Designing a small helical binder for Deinococcus thioredoxin

The target is thioredoxin from Deinococcus, a member of a family of small redox proteins.

Target sequence: MNMHRLNDITFAAGVAEGYTLVDFWAPWCAPCRLIGPVLEELAREYQGRISVAKLNVDESAATALRYRAMSLPTLILFKDGEPVRTTVGAQPKRNLKAMLDSELAQDAD

The site combines loop residues, including Trp28, Val57, Asp58 and the stretch from Arg68 to Leu72, with helical ones, including Ala61, Ala62, Ala64 and Leu65. The binder is a 70-residue miniprotein that faces it with two helices.

Starting binder: MSEEIKEKIEFVVKTFEFYEKRLEIMKKAGASEEELEEFKIGSYKFIKSLLKVLLKMIKKEEEEDDDDDD

Modelled complex:
């Protein structure tokens, strides 16, 4: 399963259950284009544990405003509809994996 | 005006300032004119979209307060 596309209408349902890592991005954001392939890799590696989705802020300004996605790219990890981790800027894959693994380890307890 | 709307207005201002600083960084780093123009146009459109959402929220609040048109 590749990354899901979310928008203002589908967002709430898309993050409602389990873990979802949401990429707030825009076509005009060069760093956003750099992390796209990394996020595709993570979606495959975490299949069944963490869903990976993206939201184009050009199409969904209301959600971007609600979660204050000011600096693009912004990645927010949701757990059962609630934001639990946020990263700002293009991060190396290693950093993103560490964040995801840390959160999964807390939940396993 | 509600506190929530005031906070969102502040967020939009900070976002605009952030993109202005980002544009300057790109210029100093030697970004092409095409890259600069794409970023500038895109970021301004995003700010405009945020302002439109805010305006809609403000108008909805006025209607719920049962105010008269000026």
């Amino acid at each position: 399963m590749n990354m899901h596309r979310l928008n203002d209408i589908t967002f709430a349902a898309g993050v409602a259950e389990g873990y979802t890592l949401v990429d707030f991005w825009a076509p005009w954001c060069a760093p956003c284009r750099l992390i796209g392939p990394v996020l595709e890799e993570l979606a495959r590696e975490y299949q069944g544990r963490i869903s990976v989705a993206k939201l184009n802020v050009d199409e969904s300004a209301a959600t971007a405003l609600r979660y204050r996605a000011m600096s693009l790219p912004t990645l927010i990890l949701f757990k059962d509809g609630e934001p639990v981790r946020t990263t700002v800027g293009a991060q190396p894959k290693r950093n993103l994996k560490a964040m995801l693994d840390s959160e999964l380890a807390q939940d396993a307890d | 005006m509600s506190e929530e709307i005031k906070e969102k207005i502040e967020f939009v201002v900070k976002t605009f300032e952030f993109y202005e600083k980002r544009l300057e960084i790109m210029k100093k780093a030697g970004a092409s004119e095409e890259e600069l123009e794409e970023f500038k146009i895109g970021s301004y459109k995003f700010i405009k979209s945020l302002l439109k959402v805010l305006l809609k929220m403000i108008k909805k609040e006025e209607e719920e307060d049962d105010d008269d048109d000026d």

All structures and binding effects here, however plausible, are computed predictions rather than measurements. Each candidate is made from, and compared with, the incumbent, the best design so far. Replacements are always in the binder, and the residues they touch belong to the target.

1. Q: In the binder's second helix, Phe46 rests against the target's Trp28, Val57 and Ala64, and Leu50 against Ala61 and Leu65. With Phe46Asp/Leu50Trp as the only difference, would predicted binding stay the same?
A: No, it would fall sharply, and no reliable bound arrangement emerges. Burying a charge at 46 or crowding position 50 could each be responsible.

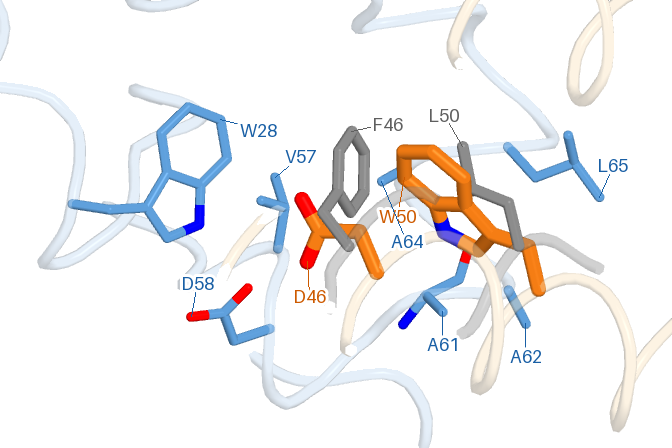
Phe46Asp/Leu50Trp near the target's Trp28, Val57, Ala61 and Leu65, with old side chains gray, new ones orange and target residues blue. Throughout, dashed lines are the polar contacts of just the one model drawn; a bond that most other predictions lack is treated as absent in the text.

2. Q: Tyr19, in the first helix, touches the target's Trp28 and hydrogen-bonds to the Met70 backbone. Should Tyr19Val bind worse than the incumbent?
A: Yes, far worse by prediction, with no dependable placement of the binder. Valine probably lacks the reach for Trp28, and its side chain cannot hydrogen-bond.

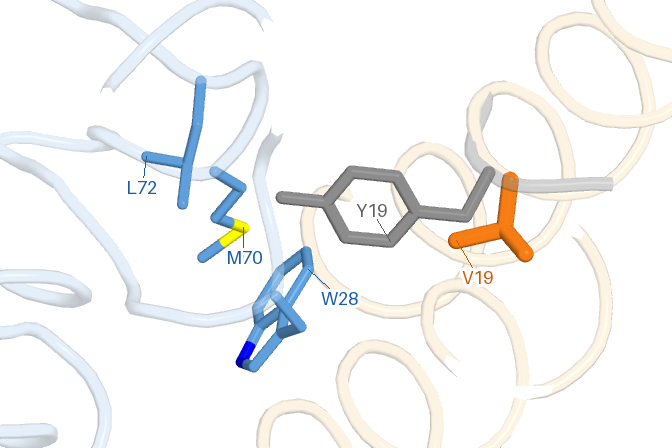
Tyr19Val with the target's Trp28, Met70 and Leu72.

3. Q: Phe46 sits among the target's Trp28, Val57 and Ala64. How does Phe46Tyr affect the bound state?
A: It is predicted to be stabilised. The ring keeps its neighbours and adds a hydrogen bond to the target's Ala69 backbone, so the hydroxyl likely explains the gain. This candidate becomes the incumbent.

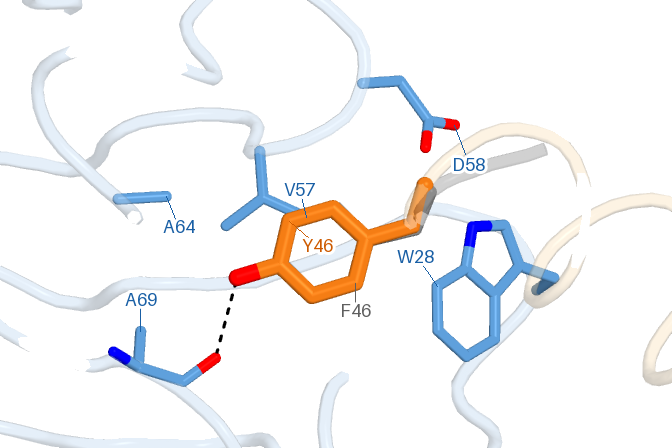
Phe46Tyr with the target's Trp28, Val57, Ala64 and Ala69.

4. Q: Phe39, in the second helix, leans on the target's Trp28. In short, what is the expected effect of Phe39Val?
A: It is expected to enhance binding, and is carried forward. Valine only grazes Trp28, so the contacts do not explain the gain. Perhaps less bulk lets neighbouring groups settle.

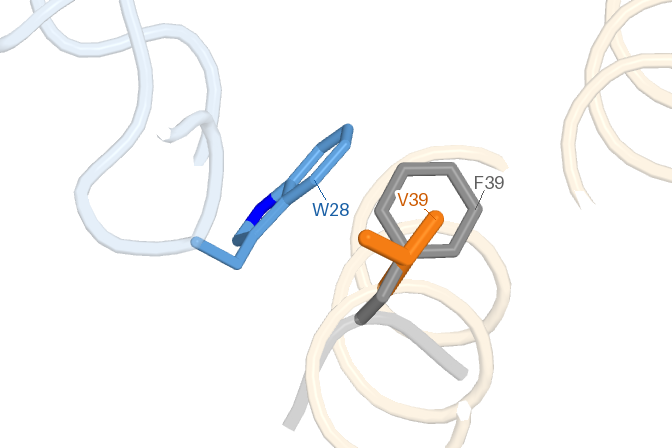
Phe39Val beside the target's Trp28.

5. Q: Phe18 lies against the target's Met70 and Ser71, while Tyr46 touches Trp28, Val57 and Ala64 and bonds to Ala69. What affinity change is expected for Phe18Leu/Tyr46Met?
A: A large decrease, and the complex can no longer be modelled with confidence. Two rings and a hydrogen-bonding hydroxyl go at once, so neither replacement can be singled out.

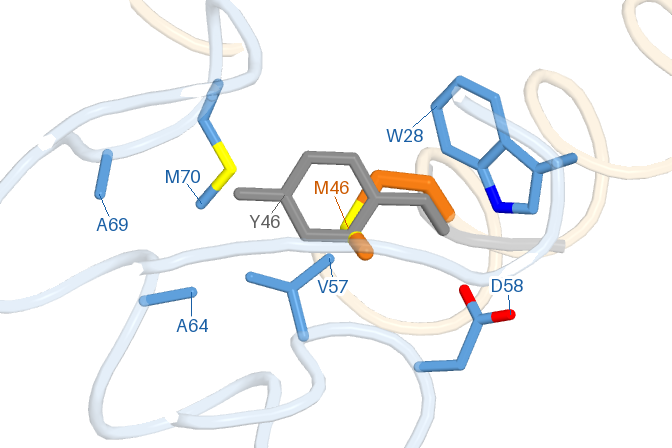
Tyr46Met with the target's Trp28, Val57, Ala64 and Ala69.

6. Q: Lys8, in the first helix, touches the target's Leu65 and sits near the similarly charged Arg68. With Lys8Gln alone, would predicted binding stay the same?
A: No, it would drop steeply. Glutamine still touches Leu65 and removes the apparent repulsion, so the contacts leave this loss unexplained.

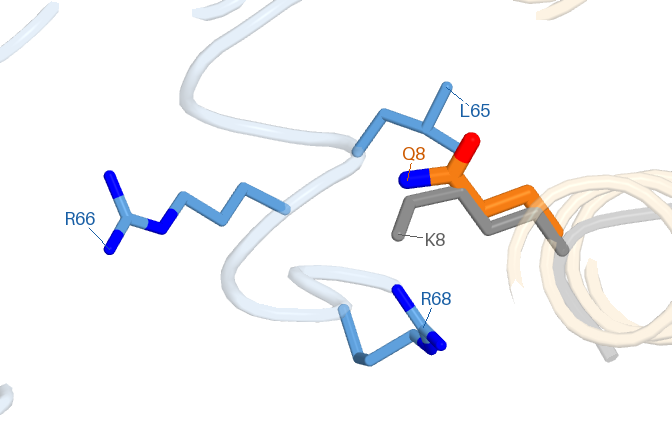
Lys8Gln with the target's Leu65, Arg66 and Arg68.

7. Q: Lys27, in the first helix, has no lasting contact with the target. Should Lys27Arg bind worse than the incumbent?
A: No, it is predicted to bind about as well. Arginine keeps the charge and also stays clear of the target, which probably explains the tie. Lys27 remains.

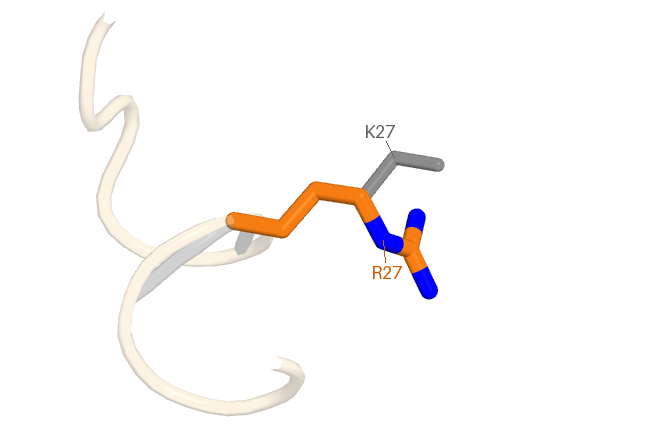
Lys27Arg, with no target residue near enough to draw.

8. Q: Lys8 touches the target's Leu65, and Lys45 in the second helix touches Asp58. How does Lys8Val/Lys45Arg affect the bound state?
A: It is predicted to be strongly destabilised. Val8 still meets Leu65 and Arg45 adds a salt bridge to Asp58, but the binder's Phe11 loses touch with Ala69. Candidate 6 makes the loss of Lys8 a suspect, though the two effects are not separated.

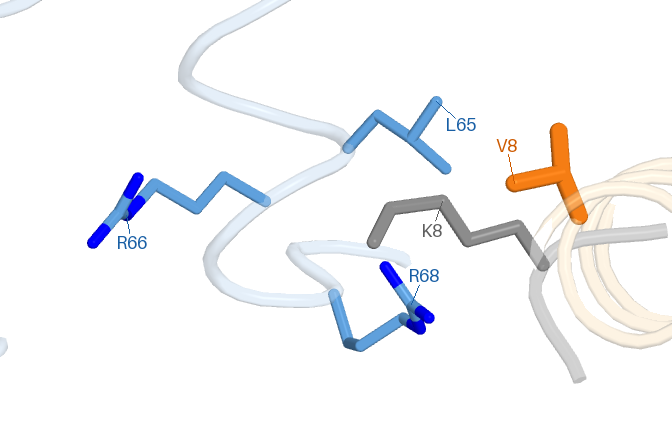
Lys8Val with the target's Leu65, Arg66 and Arg68.

9. Q: Phe11, in the first helix, spans the target's Leu65, Arg68, Ala69 and Met70. What is the expected effect of Phe11Ile?
A: It is expected to diminish binding. Isoleucine misses Ala69. The binder's Lys14 now reaches Met70, but Phe18 loses its contact there, Tyr19 its hydrogen bond, and Lys45 its contact with Asp58. The ring seems to help seat the whole interface.

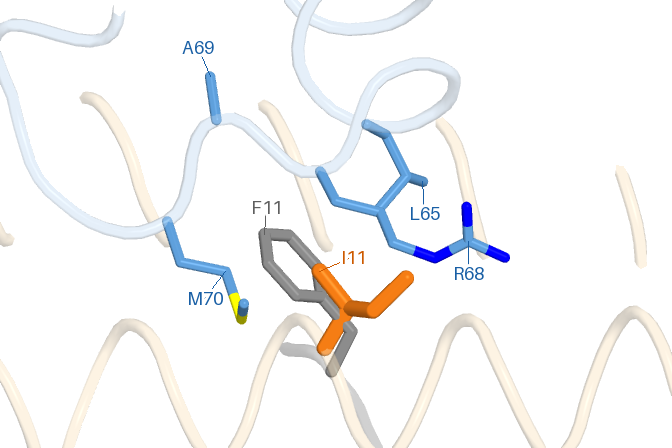
Phe11Ile with the target's Leu65, Arg68, Ala69 and Met70.

10. Q: Glu7, in the first helix, forms a salt bridge with the target's Arg68, while Tyr19 touches Trp28 and bonds to the Met70 backbone. What affinity change is expected for Glu7Ser/Tyr19Trp?
A: An increase, making this the incumbent. Ser7 hydrogen-bonds to Arg68. Trp19 keeps both of tyrosine's interactions and also reaches Ser71 and Leu72. The broader ring is a plausible cause, but neither replacement is tested alone.

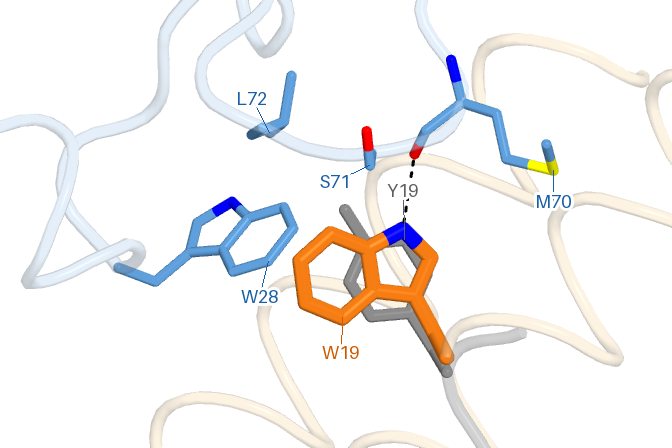
Tyr19Trp with the target's Trp28, Met70, Ser71 and Leu72.

11. Q: Phe11 covers the target's Leu65 and Arg68 through Met70, and Glu38 in the second helix touches Trp28. With only Phe11Thr/Glu38Arg changed, would predicted binding stay the same?
A: No, it would decrease. Thr11 hydrogen-bonds to Arg68 but misses Ala69, while Arg38 keeps Trp28 and nears the positive Arg33. The binder's Phe18 loses Met70, though Ser7, Lys14 and Leu50 gain contacts. Either the lost ring or charge repulsion could be the cause.

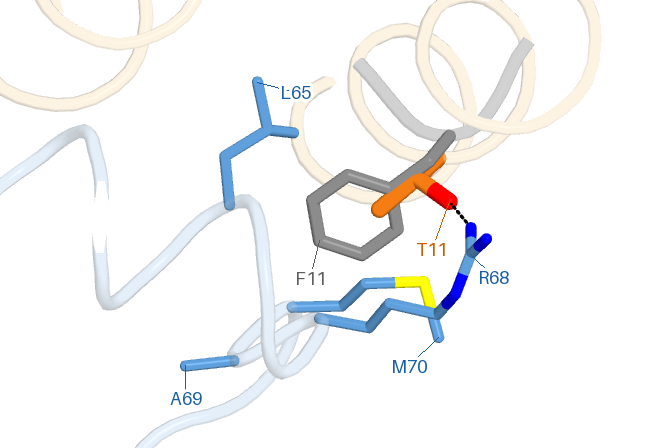
Phe11Thr with the target's Leu65, Arg68, Ala69 and Met70.

12. Q: Glu38 lies alongside the target's Trp28. Should Glu38Arg by itself bind worse than the incumbent?
A: No, the prediction is about the same, and Glu38 stays. Arginine also lies along Trp28, so a long side chain of either charge seems to serve. This points to Phe11Thr as the main liability in candidate 11.

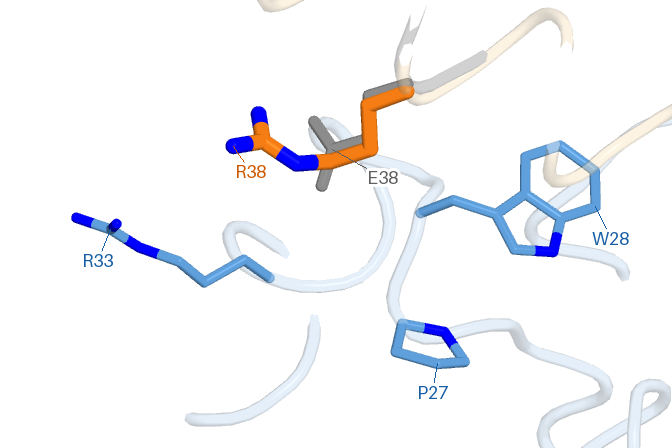
Glu38Arg with the target's Pro27, Trp28 and Arg33.

13. Q: The binder's Lys28, in the first helix, makes no steady contact, while Glu38 touches the target's Trp28. How does Lys28Glu/Glu38Arg affect the bound state?
A: It is predicted to be essentially unaltered, so the incumbent stands. Glu28 stays off the target, and Arg38 keeps Trp28 while approaching Arg33. Solvent may soften that repulsion.

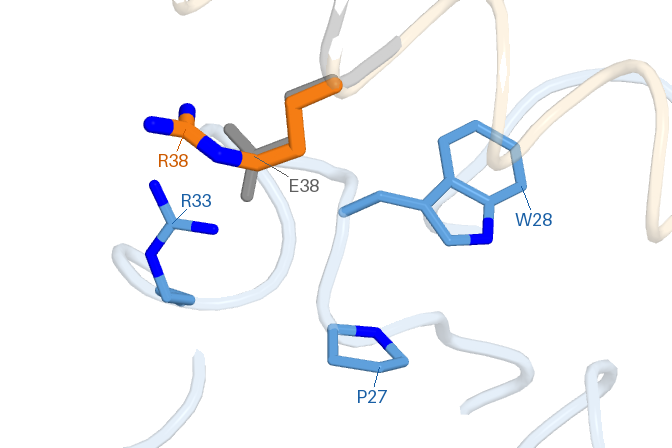
Glu38Arg near the target's Pro27, Trp28 and Arg33.

14. Q: In the present incumbent, Lys8 touches the target's Leu65 without the earlier close approach to Arg68. What is the expected effect of Lys8Gln here?
A: It is expected to diminish binding, though less severely than before. Glutamine again keeps Leu65, so the contacts give no reason. Lysine's charge or length may matter.

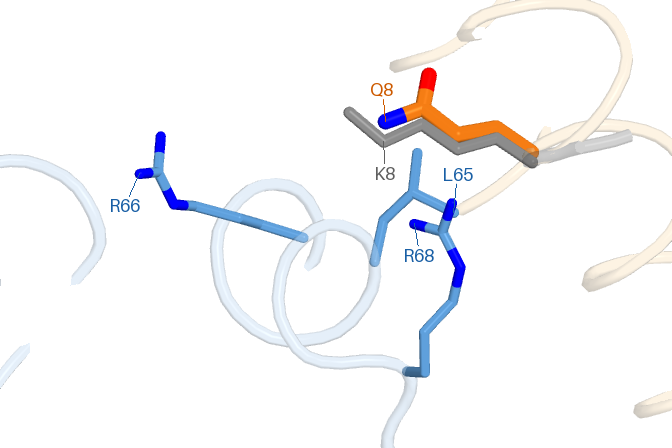
Lys8Gln beside the target's Leu65, Arg66 and Arg68.

15. Q: Lys8 meets the target's Leu65, and Val53 in the second helix meets Ala61, Ala62 and Leu65. What affinity change is expected for Lys8Gln/Val53Ala?
A: A decrease. Gln8 keeps Leu65, while the shorter Ala53 reaches only the two alanines. Lys8Gln already costs predicted affinity alone, so the share due to Val53Ala is uncertain.

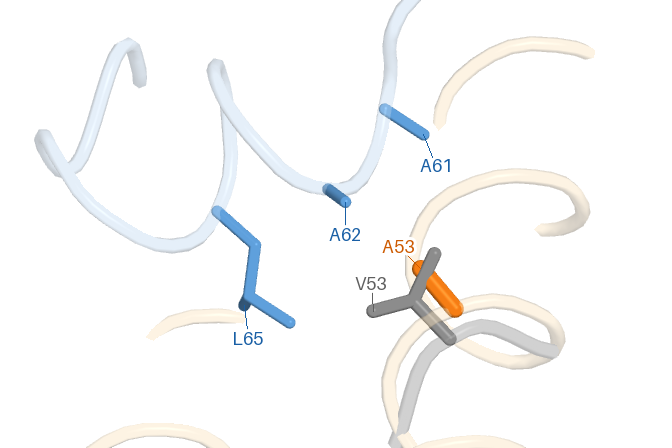
Val53Ala with the target's Ala61, Ala62 and Leu65.

16. Q: Glu4, early in the first helix, just brushes the target's Arg68. With Glu4Asp alone, would predicted binding stay the same?
A: Yes, roughly, and Glu4 is retained. Aspartate carries the same charge and makes equally marginal contact, so little is likely at stake.

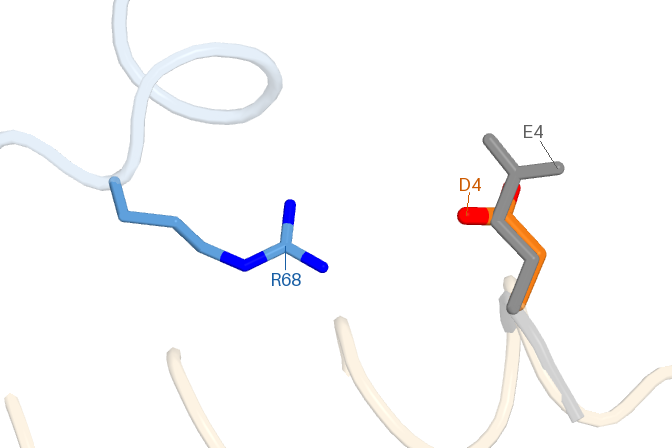
Glu4Asp with the target's Arg68.

17. Q: Phe11 still spans the target's Leu65, Arg68, Ala69 and Met70. With Ser7 and Trp19 now present, should Phe11Ile bind worse than the incumbent?
A: Yes, it is predicted to bind worse. Ile11 misses Ala69 and the binder's Phe18 loses Met70, although Lys14 gains Met70 and Leu50 gains Ala61. As with threonine, a smaller side chain seems unable to fill the ring's place.

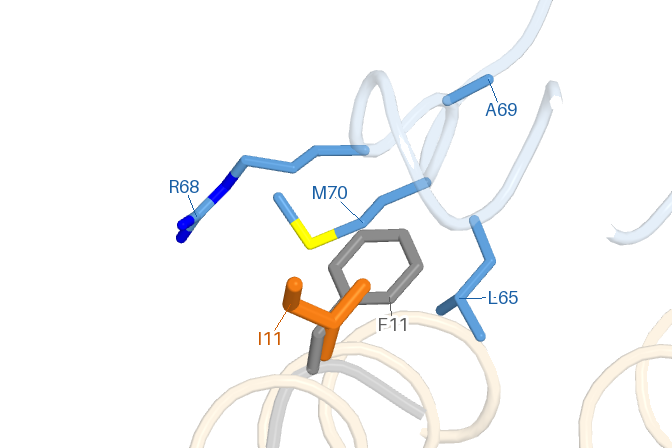
Phe11Ile beside the target's Leu65, Arg68, Ala69 and Met70.

The best design overall is candidate 10, carrying Glu7Ser/Tyr19Trp/Phe39Val/Phe46Tyr. It has a confidently modelled interface and is predicted to bind far better than the starting design.

Final binder: MSEEIKSKIEFVVKTFEFWEKRLEIMKKAGASEEELEEVKIGSYKYIKSLLKVLLKMIKKEEEEDDDDDD

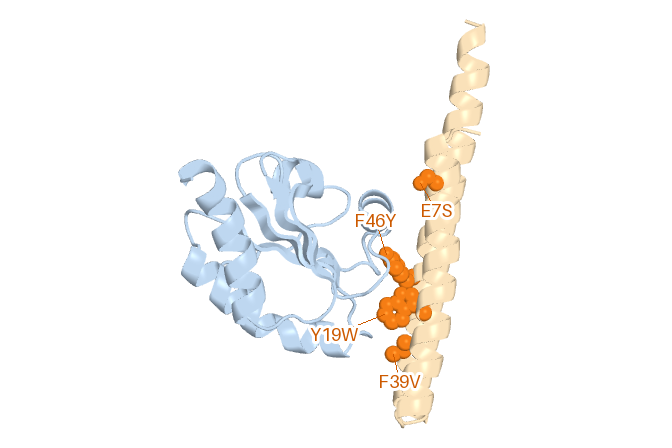
The whole final complex, with the target pale blue, the binder pale orange and side chains that differ from the start as orange spheres.

For this target, the predictions favor aromatic side chains against Trp28 and the loop from Arg68 to Leu72. Binder position 11 prefers phenylalanine to isoleucine or threonine. Positions 19 and 46 suit rings that also hydrogen-bond to the target's backbone: tryptophan or tyrosine at 19 for Met70, and tyrosine at 46 for Ala69. Position 8 prefers lysine, for unclear reasons, and position 39 prefers valine to phenylalanine.

The binder's Phe18, Leu50 and Val53 supply further nonpolar contact, and Ser7 a hydrogen bond to the target's Arg68, but none is tested singly. Binder positions 4, 27, 28 and 38 tolerate the replacements tried.

The predictions argue against shrinking the rings at binder positions 11 and 19, replacing Lys8, or giving up the ring at 46, though that last change appears only in pairs. They also warn that a new salt bridge or hydrogen bond need not make up for what is lost elsewhere.